Designing a minibinder against a plant GMC oxidoreductase domain protein

The target is a glucose-methanol-choline (GMC) oxidoreductase N-terminal domain-containing protein from the Pentapetalae group of flowering plants.

Target sequence, possibly one domain of the protein: MDEIILSAGALGSPQLLMLSGIGPKKHLQAHRIKVVLNQPMVGQGMADNSMNALLIPSPRPVEISLVQVAGIPPFDSYIEAASAPGLSFSWVGETFNQTVYPQAGVIFEKIMGPFSSGDLKLRTTNPNDNPDVTFNYFKDRRDLWRCVQGMKTIIKVAESKSFSEFRFANQSVQALIDIMINTPVNVRPKHANASSSLEQFCIDTVMTLWHYHGGCQVGRVVDRDYKVLGVDALRVVDGSTFYDSPGTNPQGTVLMLGRYVGERILAGRFPNTRN

Starting binder, 72 residues: GRITLNGTAEEITEFAEKELAEAEEEGNEIFVDIAKLLLALAAGMADDDDENLIWTVPYPEKETVYMPTVTN

Computed backbone of the complex, before any changes:
């Protein structure tokens, strides 16, 4: 049996479906793509677990590979302390590199979910051109609340006695907040009140952790066996099928999903093999 | 490796203080820093709720450490 399994990732799989004529009819027609199946949910529910952080210049070395401690507080955020060289890639590129901060840590939070989502649209019909993607960070106010709680926790961590040796004594936590506001971590407008409003701080300094998901969601684009609804011999098996990002590292979950779907395909192909 | 701890901020603080003392005695500067960061995170997450928190930390090659006792 010939079967195609798409695993091009949360951006690639919905893009490939659209380029193949499976997607929102009007959008495909606007790009002169022959509509094979009108599926308006392809490219919908695009989400990314946003990150906000404090960058902490350090008077002492910060070991990159072994200084990652994480916690999950009751407000459904993920808090992690790590070295800043691990943030050499950001939404707008290499904002945090070792040349600028040779000895620095970072304390960041990642909201779970998120509740906010956007969409993916084709920009061109060239598969090598990136699609236009919107994640609508913080459009749902519950995501913003989680970010504010996470940042309050990060501030308490930075102010704690136990953390004091990892900071310069002459740099207040407010100075660290101002450093983040003035760091070009994204291209969003920056507002003067971000230094005194954690809500505005979250909005102004939001970053991606590349935990993109959605676009081919189960029950909307694929069924529970990951078969594309209304199309024979086609499945999507990657993060595009998720409603939210699982755990702290979606790569491991995507790998386990691939094993799970592989087992279900074998069971369906040979229905009595389980016994 | 890494271990998962499930405990209140106070229980995690007690665990981290014990690990700090052991790492200092062994001269393991990396795990001294890990214990200090865990103490800082526990302090930042401490509040009046006594809620259990899930923690993930690097851990040296030792016997598996059981999760701290859940408070009543």
């Amino acid at each position: 049996m010939d079967e195609i399994i798409l695993s091009a990732g949360a951006l690639g799989s919905p893009q490939l479906l659209m380029l193949s004529g499976i997607g929102p009819k009007k959008h495909l027609q606007a790009h002169r793509i022959k509509v094979v199946l009108n599926q308006p949910m392809v490219g919908q529910g695009m989400a990314d677990n946003s990150m906000n952080a404090l960058l902490i210049p350090s008077p002492r070395p910060v070991e990159i590979s072994l200084v990652q401690v994480a916690g999950i507080p009751p407000f459904d955020s993920y808090i992690e302390a790590a070295s800043a060289p691990g943030l050499s890639f950001s939404w707008v590129g290499e904002t945090f590199n070792q040349t600028v901060y040779p000895q620095a840590g970072v304390i960041f939070e990642k909201i779970m979910g998120p509740f906010s989502s956007g969409d993916l649209k084709l920009r061109t019909t060239n598969p090598n051109d990136n699609p236009d993607v919107t994640f609508n960070y913080f459009k749902d106010r519950r995501d913003l609340w989680r970010c504010v709680q996470g940042m309050k926790t990060i501030i308490k961590v930075a102010e704690s006695k136990s953390f004091s040796e990892f900071r310069f004594a002459n740099q207040s936590v407010q100075a660290l907040i101002d450093i983040m506001i003035n760091t070009p971590v994204n291209v969003r407008p920056k507002h003067a009140n971000a230094s005194s409003s954690l809500e505005q701080f979250c909005i102004d300094t939001v970053m991606t952790l590349w935990h993109y998901h959605g676009g081919c969601q189960v029950g909307r684009v694929v069924d529970r066996d990951y078969k594309v609804l209304g199309v024979d011999a086609l499945r999507v098996v990657d993060g595009s099928t998720f409603y939210d990002s699982p755990g702290t590292n979606p790569q491991g979950t995507v790998l386990m999903l691939g094993r799970y779907v592989g087992e279900r395909i074998l069971a369906g192909r040979f229905p009595n093999t389980r016994n | 490796g890494r271990i998962t701890l499930n405990g209140t901020a106070e229980e995690i603080t007690e665990f981290a203080e014990k690990e700090l003392a052991e790492a200092e005695e062994e001269g393991n500067e990396i795990f001294v820093d890990i214990a200090k960061l865990l103490l800082a995170l526990a302090a930042g997450m401490a509040d009046d709720d006594d809620e259990n928190l899930i923690w993930t930390v690097p851990y040296p090659e030792k016997e598996t450490v059981y999760m701290p006792t859940v408070t009543n």

The site on the target combines a strand running from Val69 to Ile72 with a hydrophobic surface that includes Ile79, Ala81, Val157, Phe163 and Phe166, bordered by the charged Arg60 and Glu165. The binder pairs its second strand with the target strand and lays its second helix across the hydrophobic surface.

All structures and effects on binding described here are computed, not measured. Each candidate is made from, and compared with, the best design so far, called the working design.

1. With W55N, predicted binding is weaker. Trp55, in the binder's second strand, only grazes target Ala70 and Gly71. The candidate cannot be placed reliably, so contacts do not explain the loss, though asparagine's poor fit to strands may contribute.

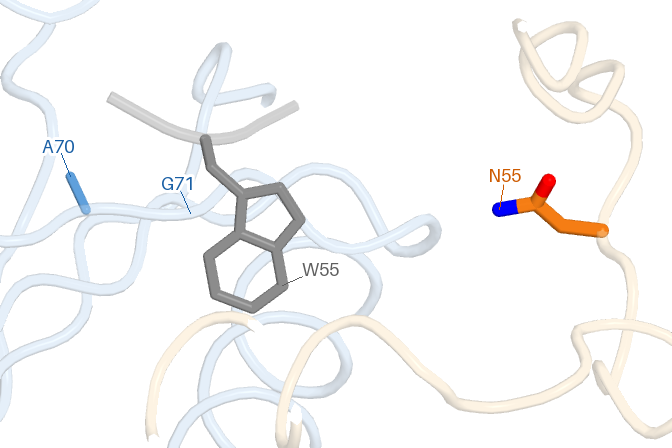
W55N laid onto the earlier pose, with the old side chain in gray, the new one in orange and target Ala70 and Gly71 in blue. In every panel, a dashed line is a polar contact in that particular model; the text counts only contacts that most of the models share.

2. L37I and L41F together improve the modelled interface. In the binder's second helix, Ile37 keeps target Val69 and Phe166 but gives up Val67 and Phe163. Phe41 retains leucine's contacts with target Val69 and Val157 and adds Ala70, Ile79, Glu80, Ala81 and Ile107. The ring plausibly fills a hydrophobic pocket more completely, although the binder also moves and the edits come as a pair. Both enter the working design.

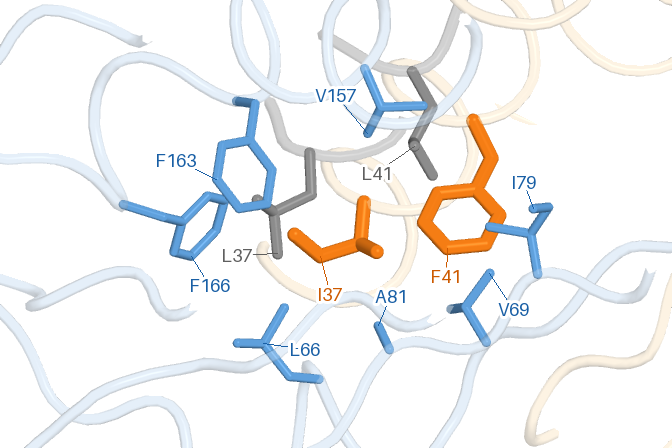
L41F and L37I with target Leu66, Val69, Ile79, Ala81, Val157, Phe163 and Phe166.

3. The candidate carrying T4I, E10D, E25A and F41L has reduced predicted binding. Binder positions 4, 10 and 25 make no lasting contact with the target before or after. Leu41 loses target Ile79, Glu80, Ala81 and Ile107, which makes removal of the ring the likeliest cause.

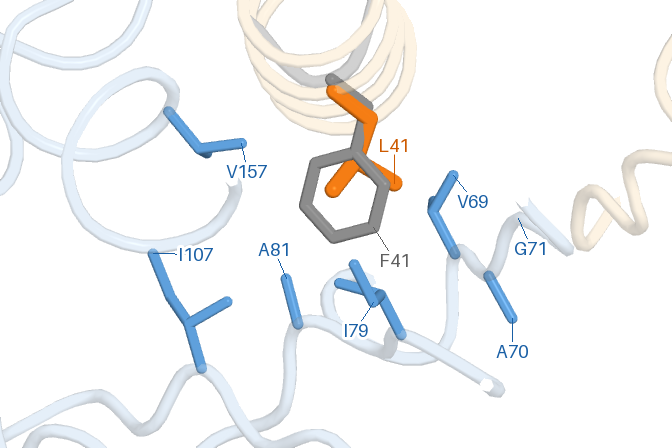
F41L with target Val69, Ile79, Ala81, Ile107 and Val157.

4. F41I alone weakens predicted binding. No dependable pose emerges, but a shorter, β-branched side chain probably cannot span the pocket from target Val69 to Ile107 as phenylalanine does.

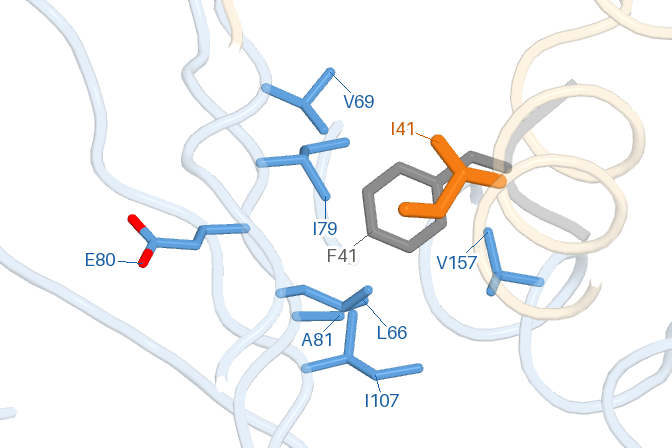
F41I with target Val69, Ile79, Glu80, Ala81, Ile107 and Val157.

5. After I37P, the modelled interface deteriorates sharply. Binder Ile37 rests against target Val69 and Phe166, while the proline candidate has no trustworthy placement. Proline lacks the backbone NH that a helix needs, so it may distort the second helix.

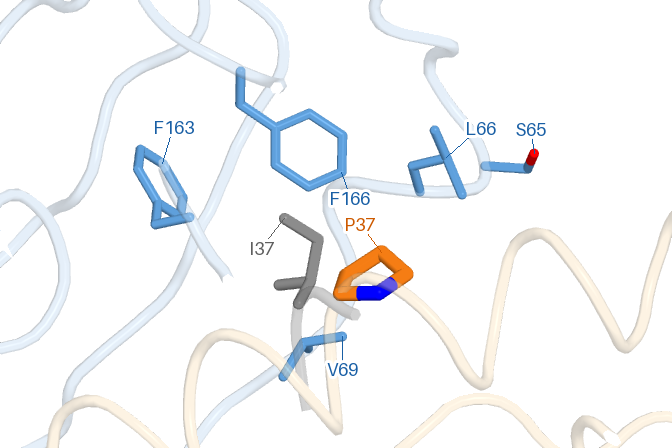
I37P with target Ser65, Leu66, Val69, Phe163 and Phe166.

6. R2K leaves predicted binding essentially unchanged. Arg2, in the binder's first strand, hydrogen-bonds to the backbone of target Gln68; lysine finds no stable partner, and the binder repositions. That bond appears dispensable, but with nothing gained, Arg2 stays.

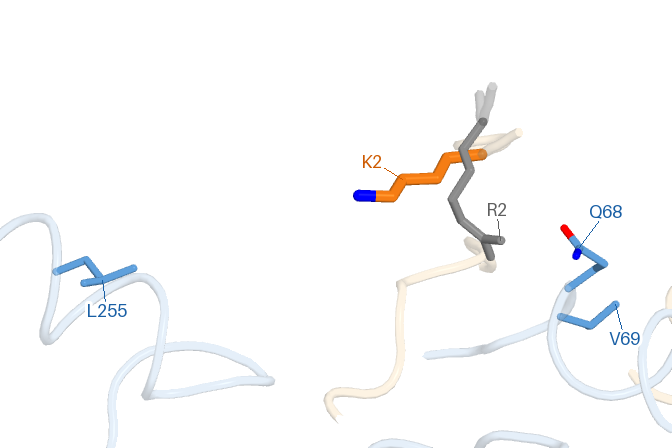
R2K with target Gln68, Val69 and Leu255.

7. Predicted binding is much weaker with F41N. The candidate's position is uncertain, so its contacts are unknown. A small polar amide is presumably a poor replacement for a ring surrounded by target Val69, Ile79 and Val157.

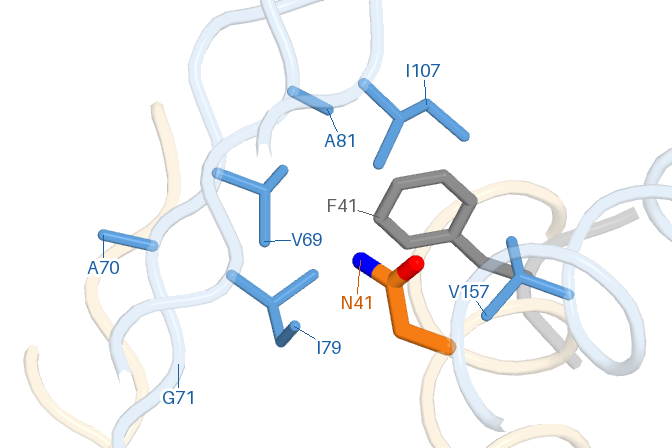
F41N with target Val69, Ile79, Ala81, Ile107 and Val157.

8. W55F makes predicted binding much stronger. Where tryptophan only brushes target Ala70 and Gly71, binder Phe55 settles against Gly71. Glycine leaves the face of a strand exposed, and the smaller ring may cover it more snugly than tryptophan, while asparagine offers no ring at all. The working design takes this edit.

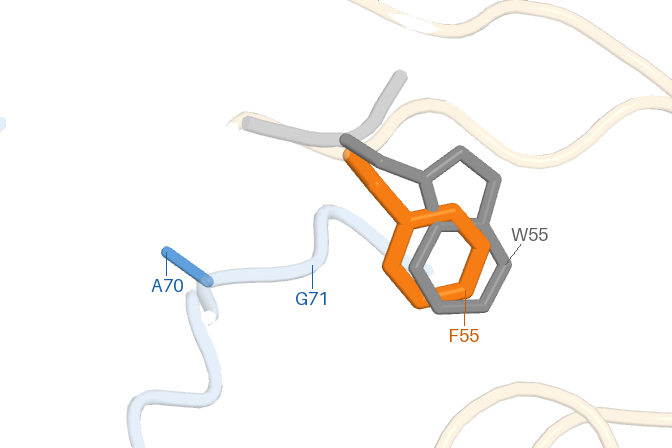
W55F with target Ala70 and Gly71.

9. With F15W, I30R, T56S and M67Y, predicted binding is improved. Binder positions 15 and 67 still have no consistent target contact. Arg30 trades isoleucine's contact with target Leu66 for a glancing one with Ser65, and binder Ser56 preserves the backbone hydrogen bond to target Ala70. Elsewhere, binder Phe41 and Met45 pick up contacts with target Ala70 and Ile72, respectively. The contacts single out no one edit, and all four are carried forward.

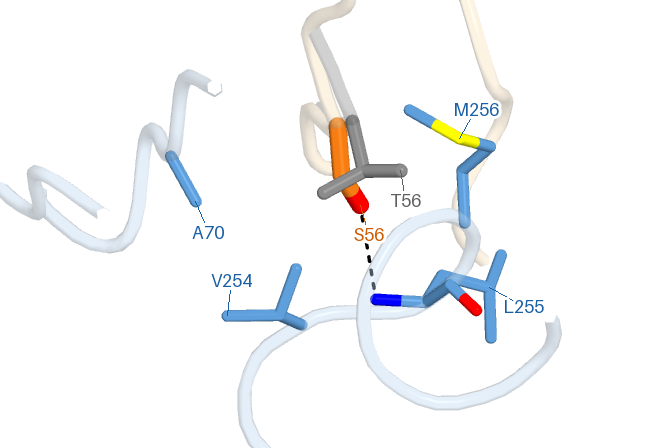
T56S with target Ala70, Val254, Leu255 and Met256.

10. Combining I34W, F41M, E51F and V57T reduces predicted binding. Binder Met41 holds target Val69, Ile79 and Val157 but loses Ala70, Glu80 and Ala81. Binder positions 51 and 57 keep their target partners, Pro74 and Val69. As the binder moves, its Trp34, Phe31 and Pro58 meet target Leu66, while its Ile54 no longer leans on target Ile72. A less well filled pocket may be responsible, though the edits cannot be separated.

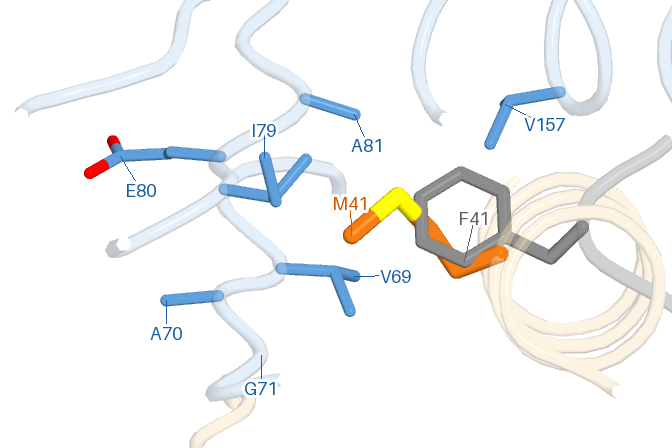
F41M with target Val69, Ala70, Ile79, Glu80, Ala81 and Val157.

11. Under D47V and P58Q, the modelled interface deteriorates. Val47, in a binder loop, gains contact with target Pro74, and binder Gln58 keeps proline's contact with target Gln68 while adding a backbone hydrogen bond to it. The binder also changes position. These added contacts do not explain the result.

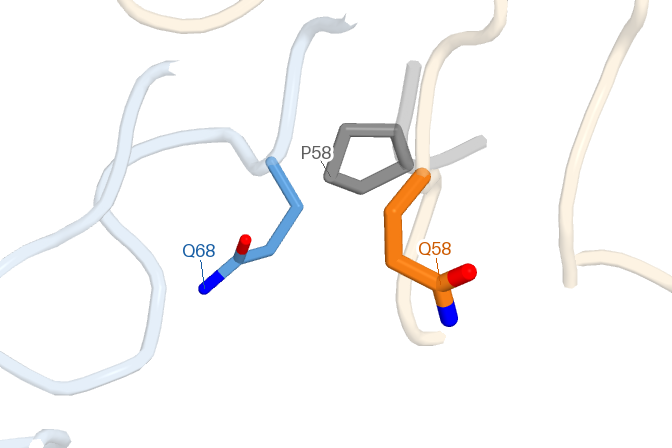
P58Q with target Gln68, the old binder laid onto the new pose.

12. D33E with S56L gives weaker predicted binding. Binder Glu33 keeps the salt bridge to target Arg60 and the contact with Phe166, and no longer sits close to the like-charged target Glu165. Binder Leu56 keeps the backbone bond to target Ala70, but neighbouring Val57 loses target Val69. A disturbance of the strand is possible, though the cause remains unclear.

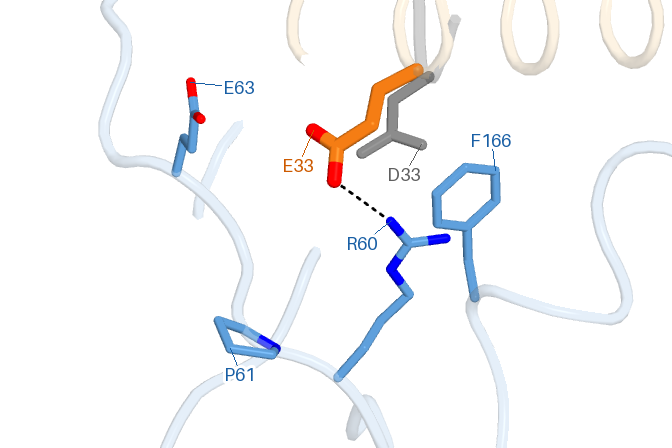
D33E with target Arg60, Pro61, Glu63 and Phe166.

13. For I37Y plus F55Y, predicted binding is about the same. Binder Tyr37 adds target Ala81 and Phe163 to its contacts, and binder Leu53 gains target Pro73 and Pro74. Binder Tyr55, however, only skims target Ala70 and Gly71. Gains and losses may cancel, and the working design stays as it is.

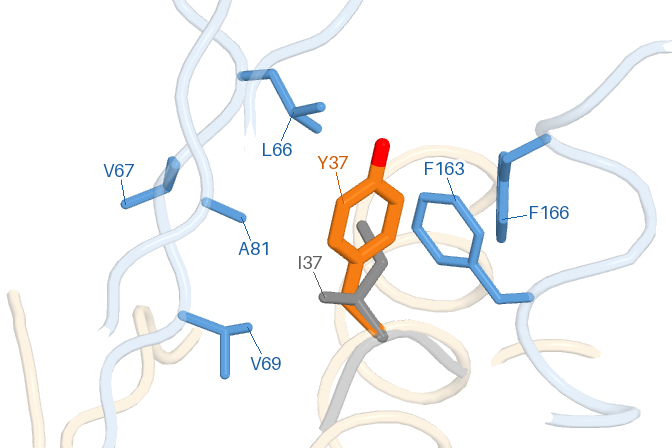
I37Y with target Leu66, Val67, Val69, Ala81, Phe163 and Phe166.

14. A40V and I54Y greatly reduce predicted binding. Binder Val40 keeps target Ser162 but exchanges Phe163 for Val157. Binder Tyr54 retains its backbone bond to target Ile72, yet its side chain leaves that residue for target Gln251. In the altered pose, binder Phe41 swaps target Ala70 for Ile107, and binder Met45 swaps target Ile72 for Ile79. Extra bulk at either edited position may push the binder out of its earlier fit.

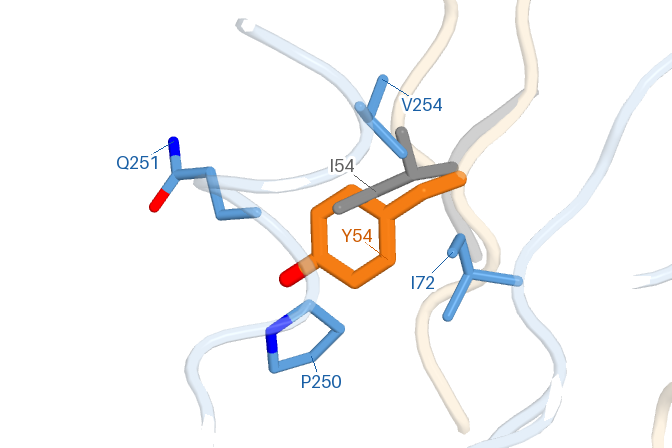
I54Y with target Ile72, Pro250, Gln251 and Val254, the old binder laid onto the new pose.

The best design overall is candidate 9, which carries F15W, I30R, L37I, L41F, W55F, T56S and M67Y. Its predicted binding is much stronger than that of the starting binder, and its interface is modelled with confidence.

Final sequence: GRITLNGTAEEITEWAEKELAEAEEEGNERFVDIAKILLAFAAGMADDDDENLIFSVPYPEKETVYYPTVTN

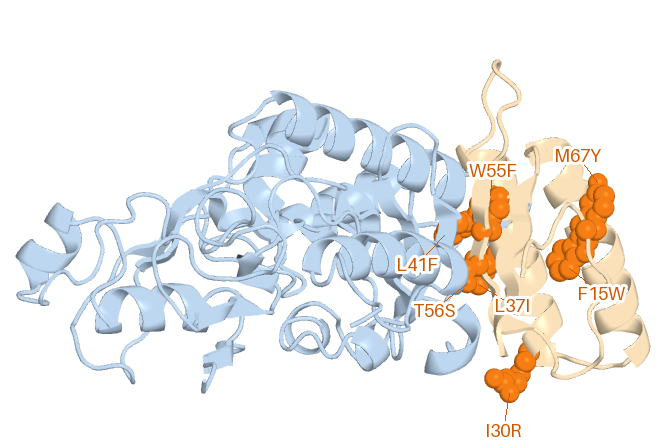
The final complex, with the target in pale blue, the binder in pale orange and side chains that differ from the start as orange spheres.

Against this target, the predictions favor a hydrophobic helix face beside a paired strand, each bearing a phenylalanine. Binder Phe41 occupies the pocket around target Val69, Ile79, Ala81 and Val157, and binder Phe55, the clearest single gain, covers target Gly71. Binder positions 54 and 56 supply backbone hydrogen bonds to target Ile72 and Ala70. Position 37 suits a side chain with a hydrophobic surface, such as isoleucine, against target Val69 and Phe166. At the rim, binder Asp33 and Lys36 form salt bridges with target Arg60 and Glu165, though their contribution is not isolated.

The predictions disfavor smaller or non-aromatic replacements at binder position 41, asparagine or tryptophan at 55, and proline at 37. They also disfavor enlarging Ala40 and Ile54 together.